Scientist: The target is a DUF4325 domain-containing protein from Flavobacteriales: MEINLGDFKNSYSSVFTGRPQGKLARQKLNLDKIDNSSEVIYVIIPDGVSSINPSFFLGLFFDSYKKLKDKFNTKYKFKFLSNNPETINVLQENINDALRNAHNSVNVDFNNLFKL

The starting nanobody, numbered sequentially along its chain, is: QVQLVESGGGLVQTGDSLRLSCAASGRTDDTLAMGWFRQAPGKERELVAAILADDGRTYYADFAKGRFTISRDNAKNMLYLRMSSLKPEDTAVYYCAARVEEFPYGTLESDDYWGQGTQVTVSS

Predicted starting complex, target first:
Amino acid sequence: MEINLGDFKNSYSSVFTGRPQGKLARQKLNLDKIDNSSEVIYVIIPDGVSSINPSFFLGLFFDSYKKLKDKFNTKYKFKFLSNNPETINVLQENINDALRNAHNSVNVDFNNLFKL
Amino acid sequence: QVQLVESGGGLVQTGDSLRLSCAASGRTDDTLAMGWFRQAPGKERELVAAILADDGRTYYADFAKGRFTISRDNAKNMLYLRMSSLKPEDTAVYYCAARVEEFPYGTLESDDYWGQGTQVTVSS
């Protein structure tokens, strides 16, 4: 099964951004239902995207990461349609940063959550 | 920027219940967590309870377990602390706090916001 993120990009920008926009995309894609399925999902990042802000990624996938944990990367495969290797590297780094944040958030230390 | 305003404090008797409220306003979209802290005179501020915005996981300090309940109304941007079986040692100024995390330039930025506090006094 494939999902294309092109419909959720700001039309005047080459960037996916905003945690609320990621949450809206999650709702429209019905990822809660998809996360319960056994299907592998190919997430298509269209040509012309220059970055995926980690806030957008987390709005879209944090709940999937929390449910799936180690199986997230087995469930979701990212395909970049760009032909520019530098763009692909940036997009991969954006996703890796978001997943690192998600991992740390699952293991929250409440005693250090706020700065005193 | 986030503004936090506490209310519901006051003078009560040992064994009474009290509900604190915290109204959050401003840019609250990227709130990771909210919590209640307290500070008694001459003591350091200490965590009472916290709640995560994403899934509502909660945490309670040992002194609060079984007596206090944290909850949140996302539609109204309200945080609550229901305190029951109050004791004189619960006397403190109670503070609402929010942790906001965002990636405005692609890198993580985090900020903590604090209310002005509400006094709770529990008499013998």

All structures and binding effects here are computed predictions, not laboratory measurements.

What does R57->T do in CDR2?

Colleague: R57 hydrogen-bonds to the target's backbone at S105 and V106. The mutation is predicted to impair binding, and the model finds no reliable pose. Threonine is probably too short to reach that backbone. The starting design remains the parent, the best so far.

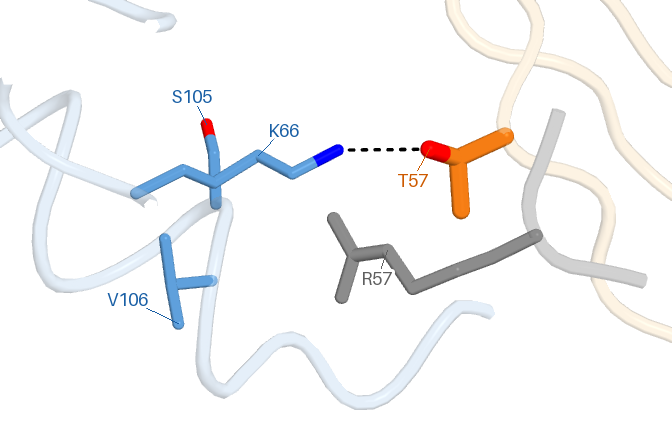
R57->T near target K66, S105 and V106, with the old side chain gray, the new one orange and target residues blue. Dashes in these pictures mark polar contacts in a single prediction; the discussion ignores those that don't recur across predictions.

Scientist: What about D55->R + A98->R + G106->F?

Colleague: D55 in CDR2 forms a salt bridge with target K66, while in CDR3, A98 grazes target F114 and G106 grazes N53 and P54. The modelled interface deteriorates, leaving the placement uncertain. Arginine could repel K66, and the other replacements add considerable bulk, but their effects can't be separated.

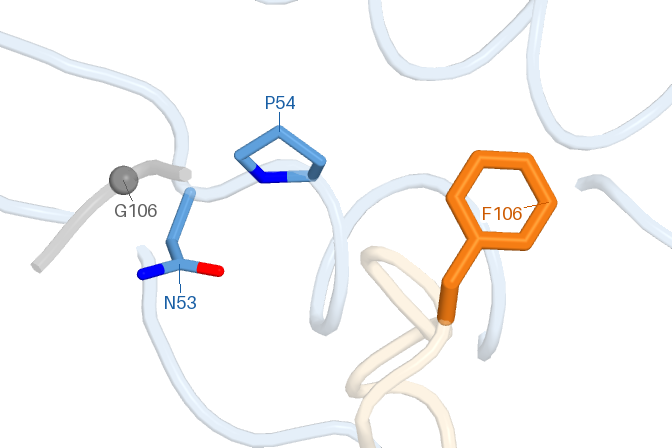
G106->F beside target N53 and P54, overlaid on the parent's pose.

Scientist: And A33->V + D55->N + F103->Y?

Colleague: A33 in CDR1 rests on target L113, and D55 pairs with K66. F103 in CDR3 packs against target P54, L58 and N101, its backbone bonding to N53. The set is predicted to destabilize the complex. With no dependable pose, losing the salt bridge is only one possible cause.

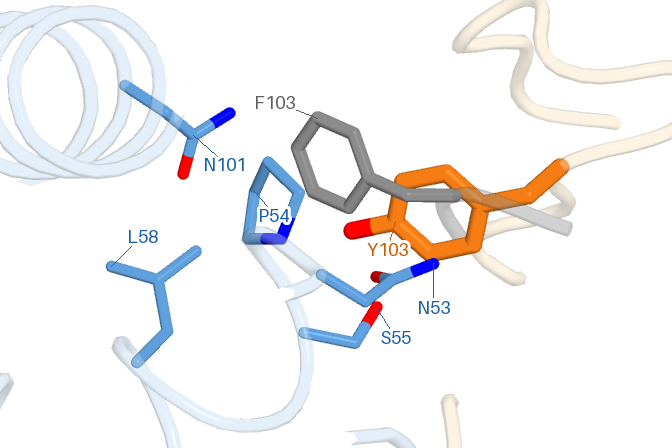
F103->Y near target N53, P54, L58 and N101, overlaid on the parent's pose.

Scientist: How does D54->I fare?

Colleague: D54 in CDR2 lies against the target's F62. The modelled interface improves, making this the parent. The nanobody shifts, I54 packs on target R19, L58 and F62, and binder D29 and D30 gain hydrogen bonds to target residues 17 to 19. A hydrophobic side chain likely suits this greasy patch better than a carboxylate, which is costly to strip of water.

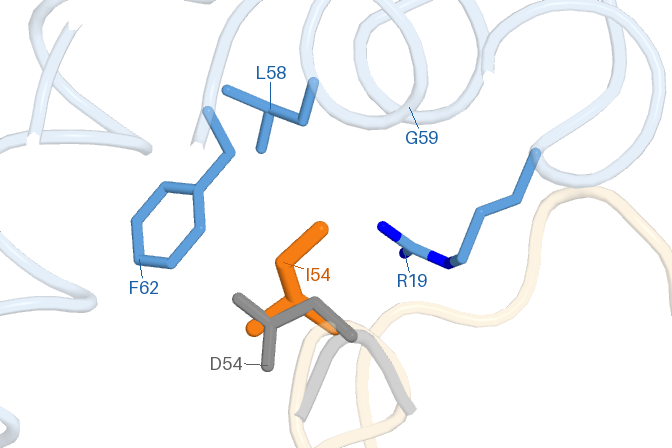
D54->I among target R19, L58 and F62, with the old binder overlaid on the new pose.

Scientist: What happens with L32->P?

Colleague: L32 in CDR1 contacts target S55. Proline is predicted to improve binding and is carried forward. It only brushes target R19, but the pose moves again: binder A53 meets R19 and K23, and D55 meets F62, while the new bonds from D29 and D30 disappear. The benefit may come from reshaping the loop.

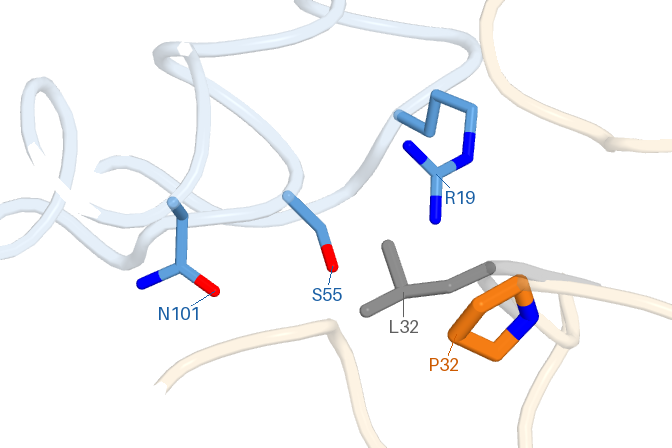
L32->P near target R19, S55 and N101.

Scientist: Then D30->R + P32->N + I54->S?

Colleague: D30 and P32 both skim target R19, and I54 sits on L58 and F62. The modelled interface deteriorates sharply, with no trustworthy pose. Serine gives up hydrophobic packing and arginine brings positive charge near R19, so either could contribute.

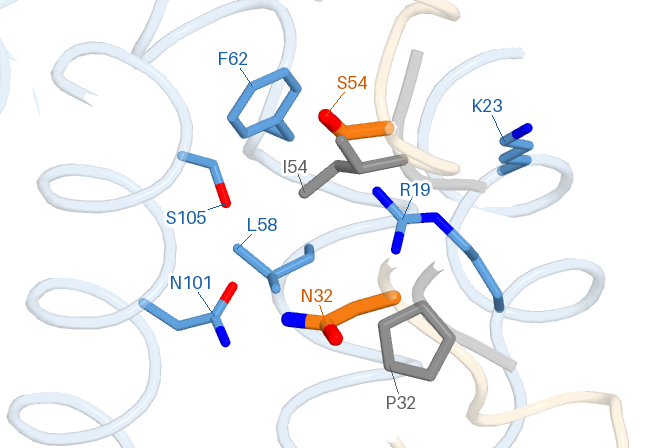
I54->S and P32->N near target R19, L58, F62 and N101.

Scientist: What of D30->Q + A33->S + A97->G?

Colleague: D30 hardly contacts target R19, A33 packs on L113, and A97 in CDR3 packs on F114. Together the mutations are predicted to impair binding. In a shifted pose Q30 hydrogen-bonds to target R19 and S55, but S33 and G97 merely graze F114, and binder E102 loses a salt bridge with R19. The new bonds apparently don't repay those losses.

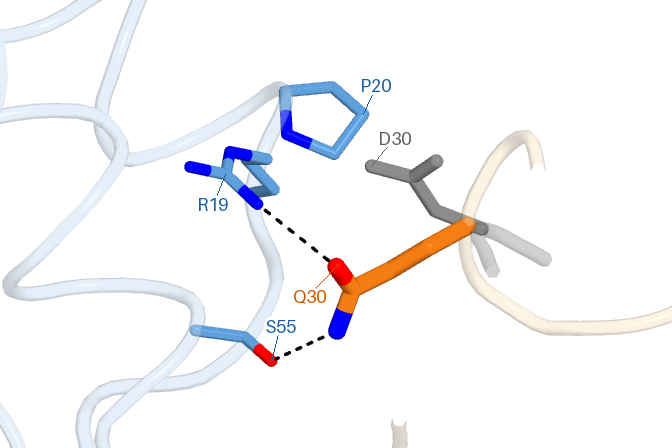
D30->Q beside target R19, P20 and S55.

Scientist: How about P32->F + D55->I + E109->R?

Colleague: P32 brushes target R19, D55 touches F62 and pairs with K66, and E109 in CDR3 has no steady contact. This design is predicted to stabilize the complex and becomes the parent. The nanobody resettles with F32 against target N101, N104, S105 and L113. I55 packs on L58, F62 and S105, its backbone bonding to R19, while R109 makes no lasting contact. The extra hydrophobic packing plausibly outweighs the lost salt bridge, though no single mutation can be credited.

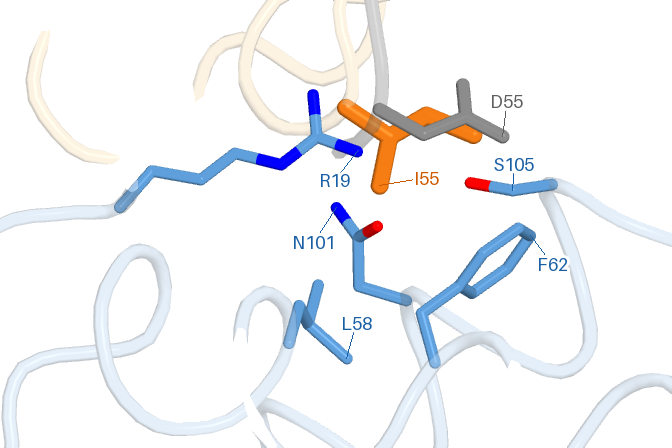
D55->I among target R19, L58, F62 and S105, with the old binder overlaid on the new pose.

Scientist: What does R99->H + F103->R + D111->E do in CDR3?

Colleague: R99 packs on target L113 and F114 and bonds to the L113 backbone. F103 now lies on target R100, and D111 has no steady partner. The modelled interface improves, and all three carry forward. H99 keeps the arginine's contacts, and E111 remains unengaged. R103 forms salt bridges with target E93 and D97, despite the like charge of R100 nearby. Binder E101 also pairs with R100, and binder L108 packs on it. Better charge matching is a likely explanation, although it isn't isolated.

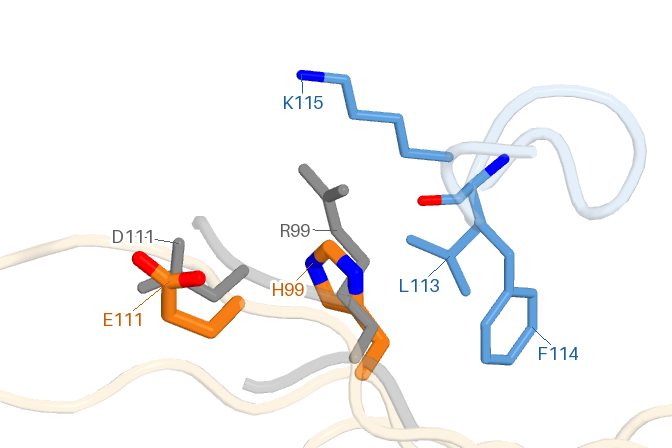
R99->H and D111->E near target L113, F114 and K115.

Scientist: And I54->L + Y59->F + D112->T?

Colleague: I54 packs on target P54, S55 and L58, with a backbone bond to R19. Y59 in CDR2 lies on target F110 and hydrogen-bonds to N111. D112 in CDR3 touches target F114 and bonds to the K115 backbone. Binding is predicted to be impaired, so the parent stays. L54 loses S55 and F59 loses the N111 bond, while T112 keeps its predecessor's contacts. With others gained elsewhere, the contacts don't clearly explain the decline.

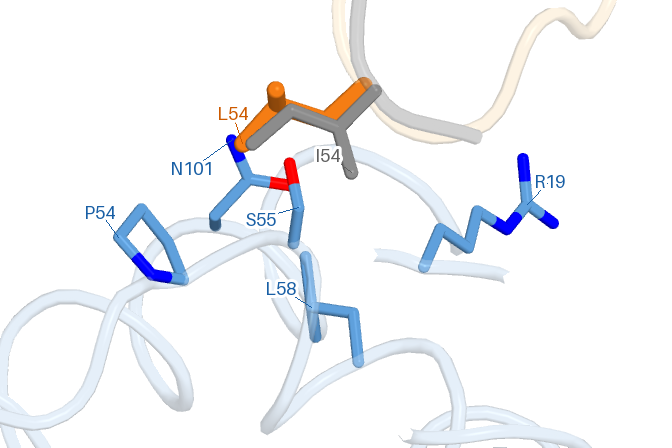
I54->L among target R19, P54, S55 and L58.

Scientist: What about G35->V + I54->L + I55->L?

Colleague: G35 in CDR1 just reaches target F114. The isoleucines cover target P54, S55, L58 and F62, and both bond to R19 through their backbones. This is predicted to destabilize the complex severely, and no convincing pose emerges. Leucine is still hydrophobic, so branching may matter here, or valine may crowd the space that glycine leaves.

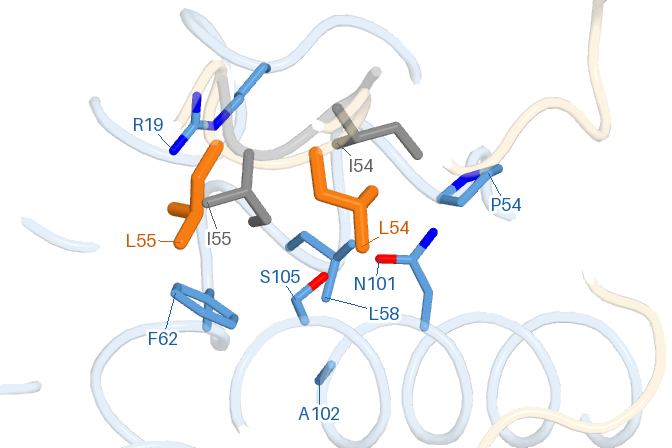
I54->L and I55->L near target R19, P54, L58 and F62, overlaid on the parent's pose.

Scientist: How does L52->H fare?

Colleague: L52 in CDR2 nestles against target S105, V108 and F110. The modelled interface deteriorates greatly. H52 keeps S105 and gains a hydrogen bond to target N101, but loses V108 and F110. A polar ring seems a poor substitute for leucine against those hydrophobic side chains.

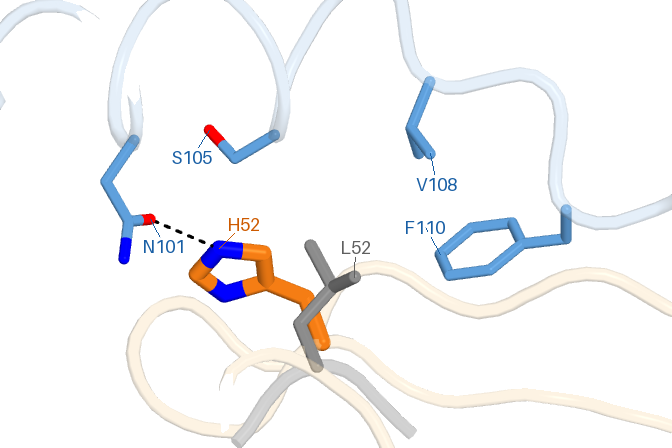
L52->H among target N101, S105, V108 and F110.

Scientist: Then I55->F + A97->P + A98->P?

Colleague: I55 packs on target L58 and F62 and bonds to R19, while A97 rests on F114 and A98 skims it. The combination is predicted to impair binding heavily, without a settled pose. Consecutive prolines could distort the strand entering CDR3, and phenylalanine may be too bulky.

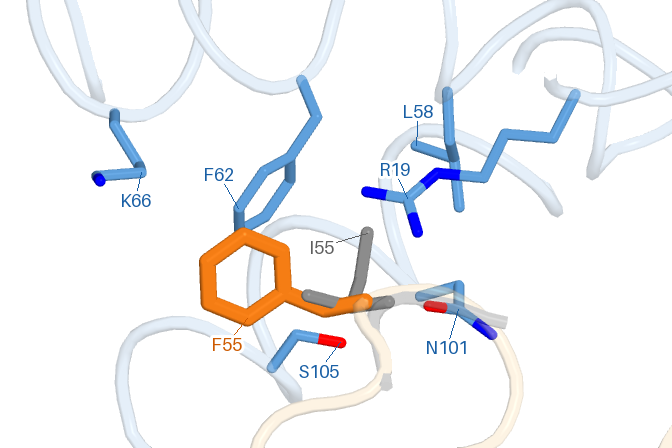
I55->F near target R19, L58 and F62, overlaid on the parent's pose.

Scientist: What happens with I55->D + R103->Y + D112->Y?

Colleague: I55 covers target L58 and F62, R103 pairs with E93 and D97, and D112 contacts F114 and the K115 backbone. The modelled interface deteriorates badly. In a changed pose, D55 scarcely reaches F62, Y103 packs on target I52, N53, P54 and N94, and Y112 packs on F114 and K115 without the hydrogen bond. Giving up hydrophobic packing and salt bridges together is probably too costly.

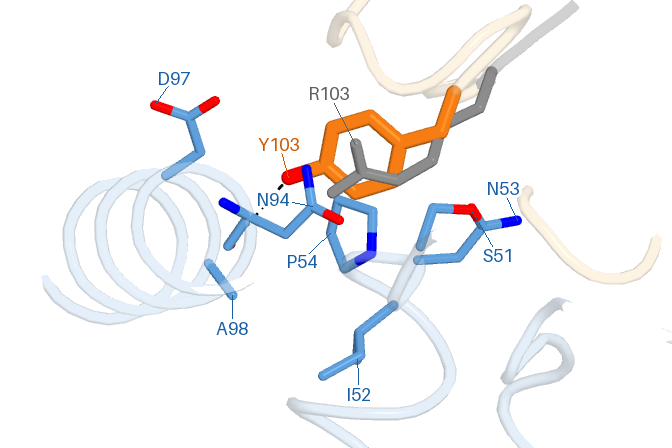
R103->Y near target I52, N53, P54, N94 and D97, with the old binder overlaid on the new pose.

Scientist: And Y59->H?

Colleague: Y59 lies on target F110 and bonds to N111. Predicted binding is essentially unchanged, and the parent is retained. H59 keeps the F110 packing without the hydrogen bond, suggesting that bond is dispensable.

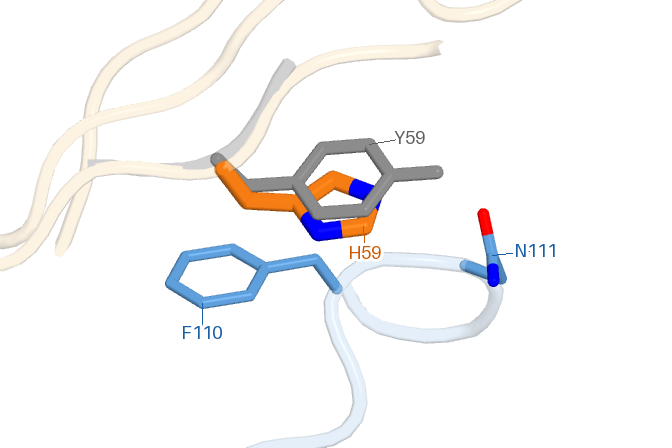
Y59->H beside target F110 and N111.

Scientist: What does A97->S do?

Colleague: A97 packs against target F114. The modelled interface holds about level, so alanine stays. S97 keeps that contact, although binder W114 loses its own with F114. Serine is probably small enough to fit the same space.

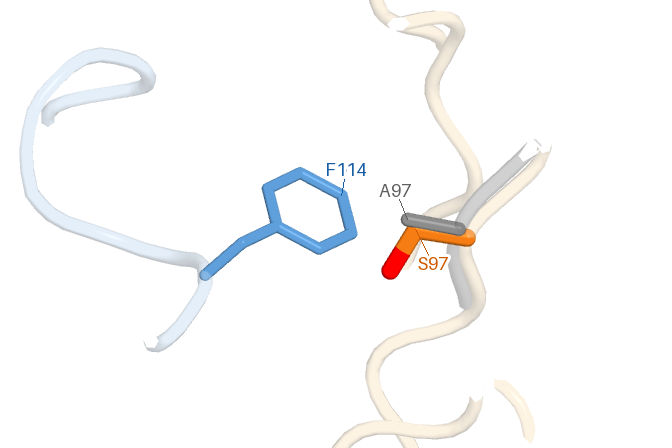
A97->S beside target F114.

Scientist: How about Y59->K + E101->P + D112->Y?

Colleague: Y59 contacts target F110 and N111. E101 in CDR3 pairs with target R100 and hydrogen-bonds to N104, and D112 touches F114 and bonds to the K115 backbone. The design is predicted to destabilize the complex. K59 still packs on F110 and Y112 on F114 and K115, but P101 only grazes N104. All three lose their polar interactions, which together may explain the result.

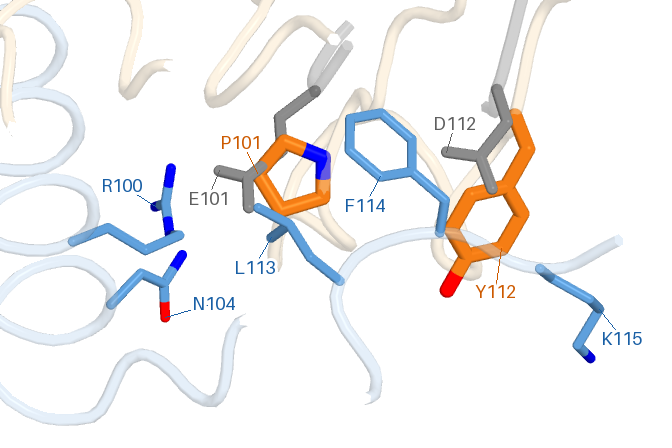
D112->Y and E101->P near target R100, N104, F114 and K115.

Scientist: And F32->Y?

Colleague: F32 packs on target N101, N104, S105 and L113. The added hydroxyl is predicted to impair binding. Y32 gains hydrogen bonds to N104 and S105 but no longer packs on S105. Those bonds may not repay the cost of removing water from the hydroxyl.

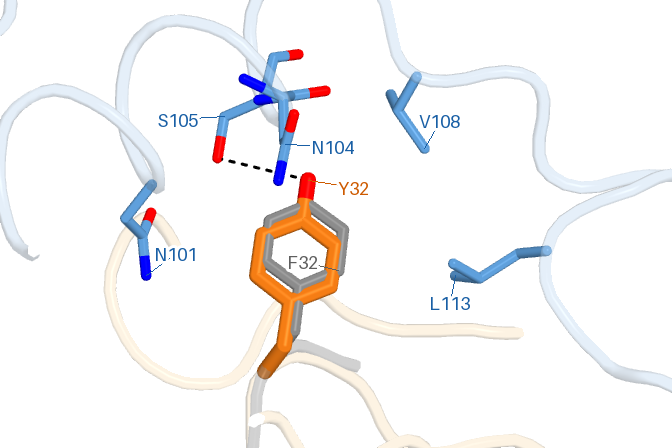
F32->Y among target N101, N104, S105 and L113.

Scientist: Which design is best overall?

Colleague: The one carrying L32->F + D54->I + D55->I + R99->H + F103->R + E109->R + D111->E. It has a confidently modelled interface and is predicted to bind far better than the start: QVQLVESGGGLVQTGDSLRLSCAASGRTDDTFAMGWFRQAPGKERELVAAILAIIGRTYYADFAKGRFTISRDNAKNMLYLRMSSLKPEDTAVYYCAAHVEERPYGTLRSEDYWGQGTQVTVSS

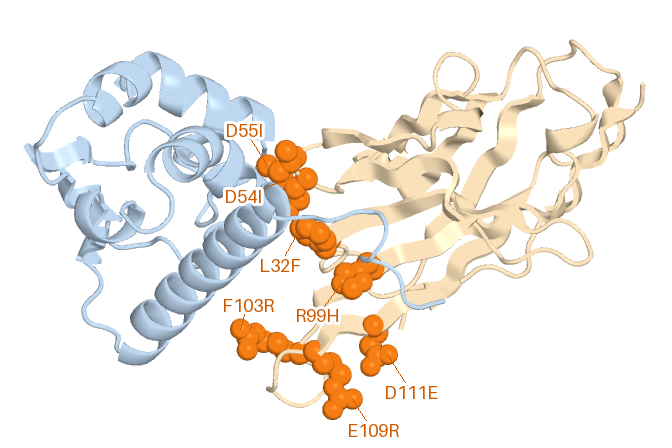
The whole final complex, with the target pale blue, the binder pale orange and side chains that differ from the start as orange spheres.

Scientist: So what does this target want from a binder?

Colleague: The predictions favor hydrophobic packing with matched charges alongside. Binder I54 and I55 cover the target's helical patch of P54, L58 and F62, L52 meets V108 and F110, and F32 lies against N101, N104, S105 and L113. The target's F114 and L116 are held by framework F37, R45 and W114, with A97 and H99 also on F114.

Among polar contacts, the predictions favor a long side chain at binder position 57 reaching the target's S105 backbone, a positive one at 103 facing E93 and D97, and acidic ones at 101 for R100 and at 112 for the K115 backbone. The last three are supported only by combined mutations. Position 59 tolerates histidine, and 97 tolerates serine.

Avoid trading the packing at 32 or 52 for hydrogen bonds, shortening R57, or returning aspartate to 54. Replacing either isoleucine or putting prolines in CDR3 also looks unfavorable, though those changes mostly come bundled with others.